User: The target is a nuclear transport factor 2 family protein from Sphingobacterium.

Target sequence: MNQREEIVRNYIQAYNNFDVEGMVQHFSEDVVFENIQNGVTTDSLEGIEAFKEQAESAKSFFEDREQVISELHESSNLIEVRIQYTASLAMDISDTMKQGDKIELAGKSYFYFNDQNQVVKLQDLS

Starting nanobody, numbered sequentially along the chain: QVQLVESGGGLVQAGGSLRLSCTASGRTFSNVAMAWFRQAPGKERDRVSAIGLDGGRPWYHDSVKGRFTISRDNAKNTVYLQMNSLKPEDTAVYYCAAVRPSGLFQPFRYAYWGQGTQVTVSS

Folding the sequences together gives this model.
């Protein structure tokens, strides 16, 4: 397992353990996060502090959450992971998402690295 | 867009009470979860309490559980924070925030924020 693959697996383990400091351990200060749904960027965060603030507040929406890697492919400056995701909600969020509701879905994440093996961009795709 | 305005802050003696209000304008309030955050000088902003649709299943930070009560009145587009048994460590600027959908593995974000109201608890 190379260093970049270890970084990705450690990020996902930290996510599953509600460990925000672990999630950002190898992020650059200028990291960009993007969520992409059906080919459209639906949200973005710029900078490690914005990402940490969002990640910390997001913990309270879940009773549990788990990303499981089903495929991992490395190319150039990019690691692509395919993820099977499960979670349950800790509170009512909207008309269609209530406390106790289960989330089960498949998605992808792209981790982009600089030459110092820091993550400079993270994209979540569905 | 949602605009949020807090009120009800002020100076109070330890052991006292305050009730904060947050009124939303610009869109339907009843379709989103709401929260109160606070930030003391030199500290990061922490979530104090949160409330979902219809007022069910409120959440409280351990430091305020049993002392603070969050409620909402959707007819008035207002969320309240009743703060009892106040302590000097509760001194902070209190912010109201509203949730929107965000992303796949981070599906929600507190995207709308008020300007804050100061709460000062003297010993």
């Amino acid at each position: 397992m190379n260093q970049r693959e270890e970084i990705v697996r450690n990020y996902i383990q930290a996510y599953n353990n509600f460990d925000v400091e672990g999630m950002v351990q190898h992020f650059s200060e200028d990291v960009v996060f993007e969520n992409i749904q059906n080919g459209v960027t639906t949200d973005s965060l710029e900078g490690i502090e914005a990402f940490k603030e969002q990640a910390e507040s997001a913990k309270s929406f879940f009773e549990d959450r788990e990303q499981v890697i089903s495929e991992l492919h490395e190319s150039s400056n990019l690691i692509e992971v395919r993820i099977q995701y499960t979670a349950s909600l800790a509170m009512d969020i909207s008309d269609t998402m209530k406390q106790g509701d289960k989330i089960e879905l498949a998605g992808k994440s792209y981790f982009y690295f600089n030459d110092q093996n820091q993550v400079v961009k993270l994209q979540d795709l569905s | 867009q949602v605009q949020l305005v807090e009120s009800g802050g002020g100076l109070v003696q330890a052991g006292g009470s305050l009730r904060l209000s947050c009124t939303a304008s610009g869109r339907t309030f009843s379709n989103v979860a709401m929260a109160w955050f606070r930030q003391a000088p030199g500290k990061e902003r922490d979530r104090v309490s949160a409330i979902g649709l219809d007022g069910g299943r409120p959440w409280y930070h351990d430091s305020v559980k049993g002392r603070f009560t969050i409620s909402r009145d959707n007819a008035k587009n207002t969320v309240y924070l009743q703060m009892n048994s106040l302590k000097p460590e509760d001194t902070a600027v209190y912010y109201c925030a509203a949730v929107r959908p965000s992303g796949l593995f981070q599906p929600f974000r507190y995207a709308y924020w008020g300007q804050g109201t100061q709460v000062t608890v003297s010993s």

Expert: All structures and outcomes here are model predictions, with no experimental measurement behind them.

User: What does F105Y do? This CDR3 phenylalanine rests against the target's Tyr15, Gln67, Ile83, Tyr85, Gly107 and Asp124, and its backbone hydrogen-bonds to Tyr15.

Expert: The mutant is predicted to bind more weakly than the start, and its placement is uncertain. The snug site may lack room for an added hydroxyl.

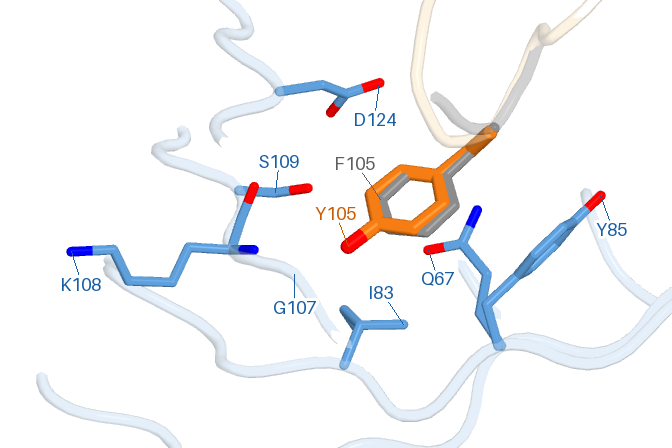
F105Y near the target's Gln67, Ile83, Tyr85 and Asp124, with the old side chain gray, the new one orange and target residues blue. Here and below, any dashes link polar atoms that lie close in one sampled model; a bond that most other predictions lack is treated as absent in the text.

User: Next door, Leu104 touches the target's Leu105 and Ser126 and makes a backbone hydrogen bond to Asn35. How about L104W?

Expert: Predicted binding is weaker, with no reliable pose. Tryptophan is probably too bulky for the space leucine fills.

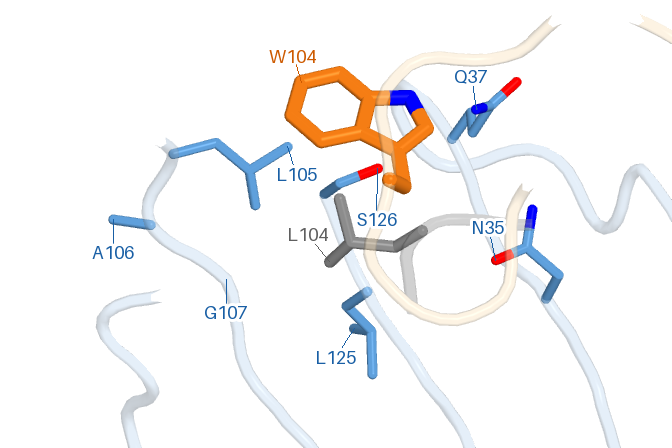
L104W beside the target's Asn35, Leu105 and Ser126.

User: And R100N, at the CDR3 arginine that forms a salt bridge with the target's Asp43?

Expert: It is predicted to bind more weakly and cannot be placed with confidence. Short, neutral asparagine cannot form that bridge, which may contribute.

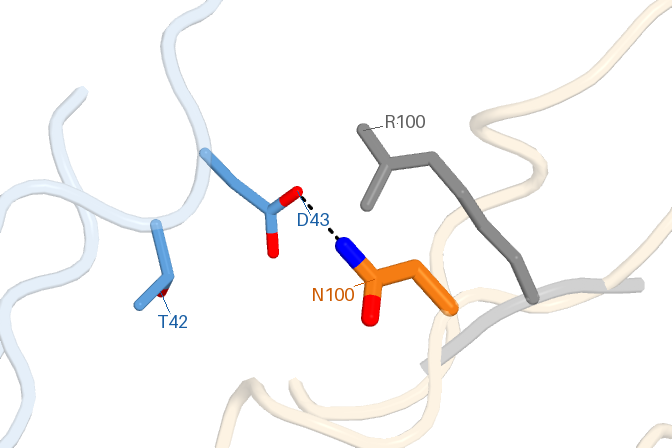
R100N with the target's Thr42 and Asp43.

User: What about G103K+Q106R in CDR3? Gly103 only grazes the target's Asn35, and Gln106 brushes Met23, Phe51, Gln54 and Ala55.

Expert: The pair is expected to bind more weakly, and no clear pose emerges. Long, positive side chains may crowd the loop, but neither change can be singled out. The start remains the current lead.

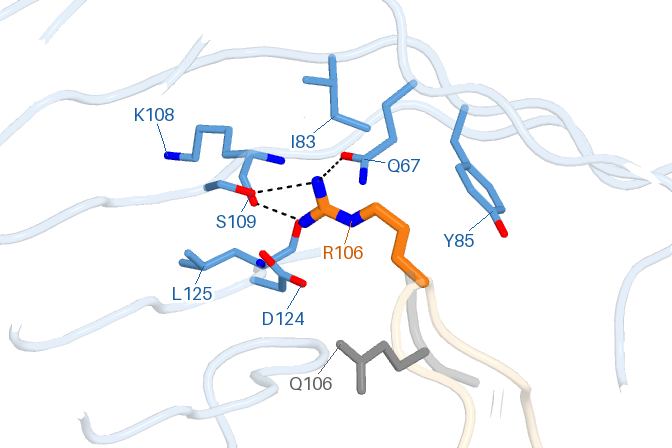
Q106R among the target's Gln67, Ile83, Tyr85 and Asp124.

User: How does D54E+R100E fare? Asp54 in CDR2 has no lasting target contact, while Arg100 pairs with the target's Asp43.

Expert: This mutant is predicted to bind more tightly and becomes the current lead. Neither glutamate holds a steady contact, though the binder's Ala50 now meets the target's Met91. The contacts don't explain the gain, but the bridge from position 100 appears dispensable here.

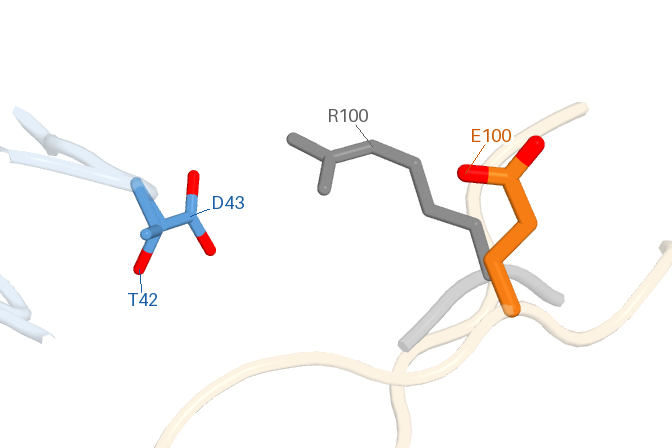
R100E near the target's Thr42 and Asp43.

User: Tyr110 in CDR3 lies against the target's Ser57 and Phe61 and hydrogen-bonds to Ser60. What happens with Y110D?

Expert: Modelled binding is tighter, so the current lead takes on this change. Asp110 hydrogen-bonds to Ser57. The binder's framework Arg47 gains contact with Phe61 and a hydrogen bond to the Ser57 backbone, while its Trp59 replaces Ala50 against Met91. A smaller polar residue may let this face settle against the target's helix.

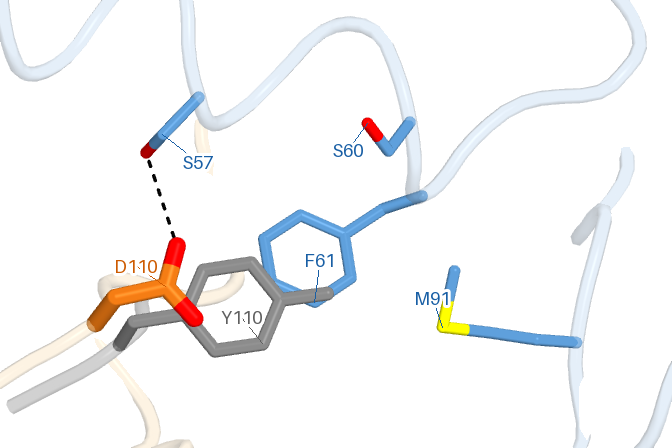
Y110D with the target's Ser57, Ser60, Phe61 and Met91.

User: What about D110G, replacing the aspartate that bonds to the target's Ser57?

Expert: The prediction is for much weaker binding, without a dependable pose. Glycine has no side chain to make that bond and may loosen the loop, so small size alone seems insufficient.

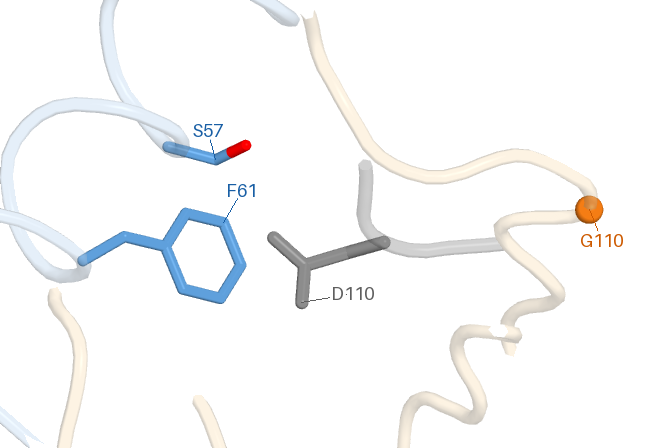
D110G, laid onto the earlier design's pose, by the target's Ser57 and Phe61.

User: And F105W? Phe105 still nestles among the target's Tyr15, Gln67, Ile83, Tyr85, Gly107 and Asp124.

Expert: It is predicted to bind far more weakly. Yet tryptophan keeps those contacts, reaches Lys108, and adds hydrogen bonds to Asp124 and, through its backbone, Tyr85. The contacts don't account for the loss. As with tyrosine, a larger, more polar ring may strain the fit.

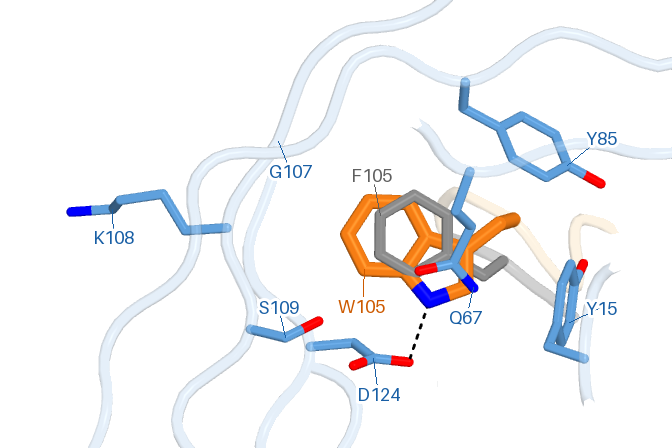
F105W among the target's Tyr15, Gln67, Tyr85, Lys108 and Asp124.

User: Glu100 has no steady partner on the target. What does the reversal E100R do?

Expert: The mutant is predicted to bind more tightly and is now the current lead, carrying D54E and Y110D. Arg100 regains its salt bridge with the target's Asp43, and the binder's Phe105 trades packing against Tyr15 for Leu105. A positive charge probably suits the acidic neighbor better. This suggests the earlier paired gain came from D54E, though that change is never tested alone.

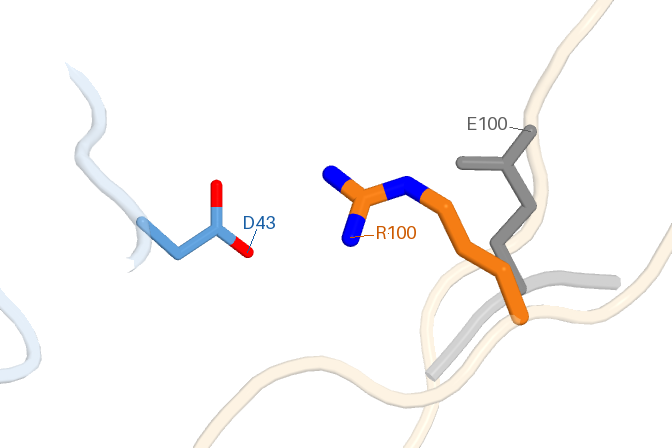
E100R beside the target's Asp43.

User: What about S102R+F108I in CDR3? Ser102 hydrogen-bonds to the target's Asp43. Phe108 contacts Phe61, Phe62, Leu89, Ile93, Met97 and Ile103, with a backbone hydrogen bond to Gln54.

Expert: Computed binding is far weaker, and the pose is unresolved. Arginine may not fit serine's spot, or isoleucine may underfill the hydrophobic patch. The pair cannot tell us which.

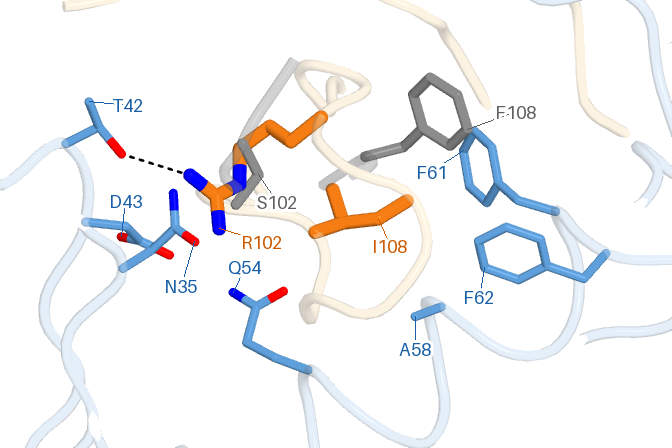
S102R+F108I near the target's Asp43, Gln54, Phe61 and Phe62.

User: Gln106 now lightly touches the target's Tyr11, Phe33, Phe51 and Gln54. How does Q106N do?

Expert: Much weaker binding is predicted, with no trustworthy placement. Such faint contacts don't explain so large a drop from losing one methylene. Glutamine may help shape the loop.

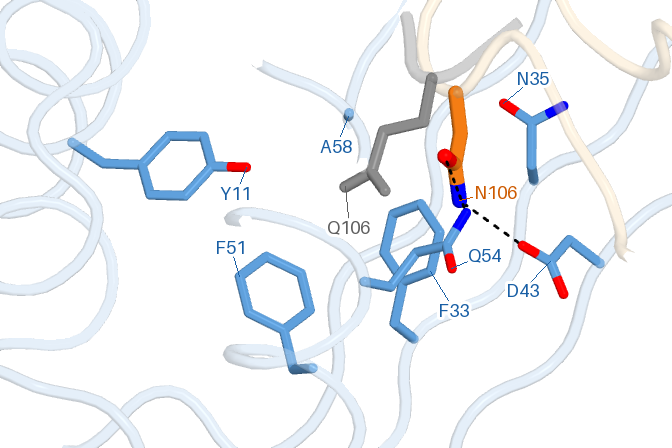
Q106N among the target's Tyr11, Phe33, Phe51 and Gln54.

User: And R100K+F108E, replacing the arginine paired with the target's Asp43 and the ring on its hydrophobic patch?

Expert: Together they are expected to bind far more weakly, leaving the pose in doubt. Lysine keeps the positive charge, whereas glutamate brings a charge to a nonpolar surface. F108E is the likelier cause, but it isn't isolated.

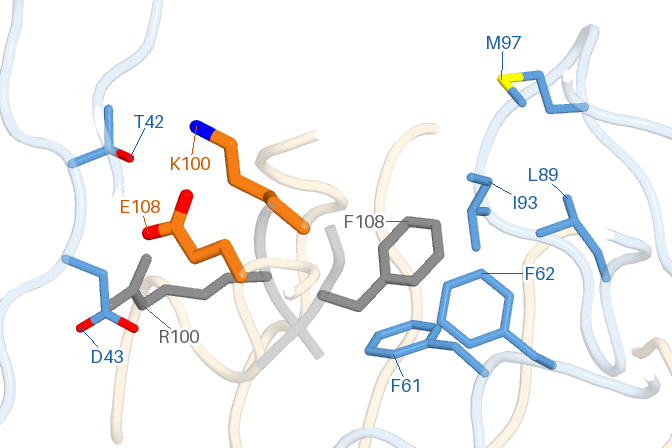
R100K+F108E with the target's Asp43, Phe61, Phe62, Ile93 and Met97.

User: What does F108L do alone, at the ring touching the target's Phe61, Phe62 and their nonpolar neighbors?

Expert: It too is predicted to bind far more weakly, with no settled pose. Being hydrophobic seems insufficient: the patch probably favors a broad, flat aromatic ring.

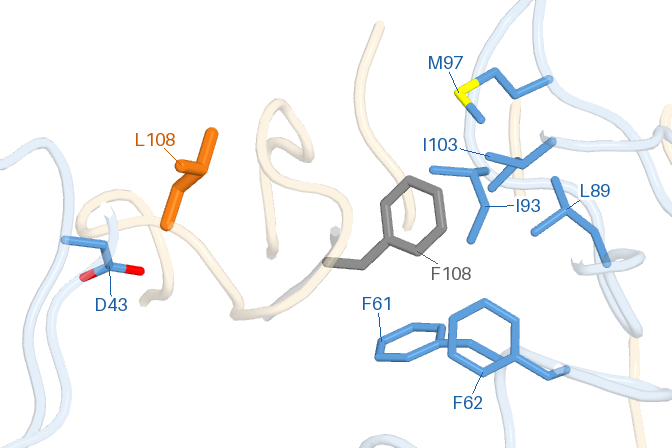
F108L, laid onto the earlier design's pose, near the target's Phe61, Phe62, Leu89, Ile93 and Met97.

User: In CDR1, Ala33 touches the target's Ile93, and their backbones share a hydrogen bond. How about A33V?

Expert: Predicted binding becomes much weaker, and the placement is unreliable. Branched valine may push the closely paired backbones apart.

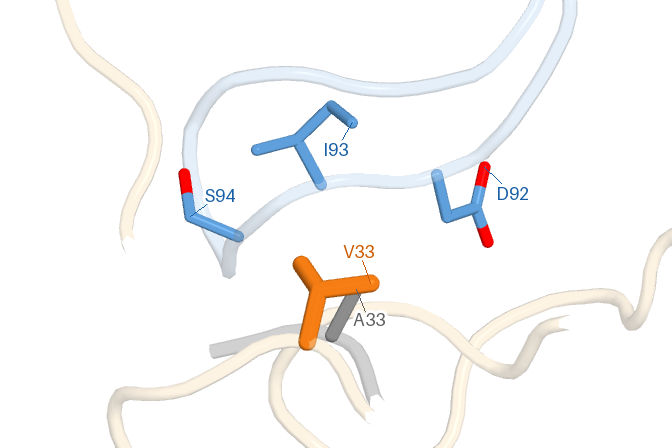
A33V, laid onto the earlier design's pose, by the target's Asp92, Ile93 and Ser94.

User: And F108R, where the ring covers the target's Phe61, Leu89, Ile93 and Met97?

Expert: The mutant is expected to bind far more weakly and finds no convincing pose. Arginine likely loses the ring's fit while bringing charge into a greasy site.

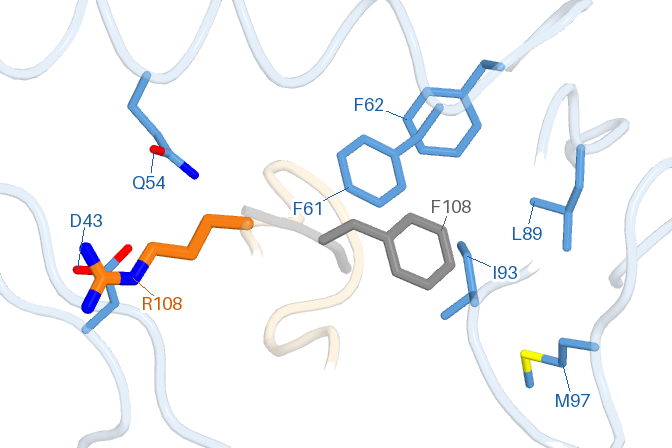
F108R near the target's Phe61, Phe62, Leu89, Ile93 and Met97.

User: What happens with F29S? This CDR1 phenylalanine makes no stable target contact.

Expert: It is predicted to bind more tightly and becomes the current lead. Ser29 has no steady contact either, so the effect is probably indirect, perhaps a shift in the loops. The binder's Val32 takes over contact with the target's Ile93 as Ala33 loses its packing and hydrogen bond there. In CDR2, the Gly56 backbone bonds to the target's Asp95, and Arg57 meets Asp92.

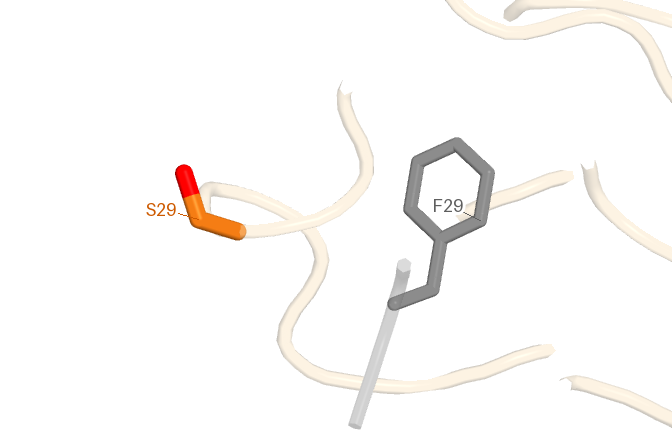
F29S, with the old binder laid onto the new pose and no target residue close enough to draw.

User: Which design is best overall, and what does this target want?

Expert: The best carries F29S+D54E+Y110D. It is predicted to bind far more tightly than the start, with a confidently modelled interface.

Final sequence: QVQLVESGGGLVQAGGSLRLSCTASGRTSSNVAMAWFRQAPGKERDRVSAIGLEGGRPWYHDSVKGRFTISRDNAKNTVYLQMNSLKPEDTAVYYCAAVRPSGLFQPFRDAYWGQGTQVTVSS

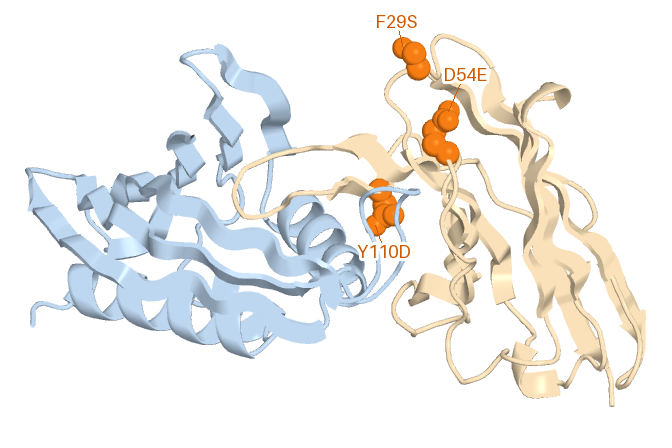
The whole final complex, with the target pale blue, the binder pale orange and side chains that differ from the start as orange spheres.

The predictions favor two CDR3 phenylalanines as anchors: Phe105 among the target's Tyr15, Gln67, Ile83, Tyr85 and Asp124, and Phe108 on its Phe61, Leu89, Ile93 and Met97. Around them, they favor keeping Leu104 against the target's Leu105, and glutamine at binder position 106.

The target's Asp43 takes a hydrogen bond from the binder's Ser102 and a salt bridge from Arg109. Arginine is also preferred at 100, although its bridge doesn't persist in the final model. A short hydrogen-bonding aspartate at 110 suits the target's Ser57, alongside the binder's Arg47. The binder's Val32, Glu54, Gly56, Arg57 and Trp59 hold the target's loop from Met91 to Asp95, and serine at 29 seems to help indirectly.

The predictions argue against larger rings at 105, aliphatic or charged residues at 108, added bulk at 33 or 104, and glycine at 110.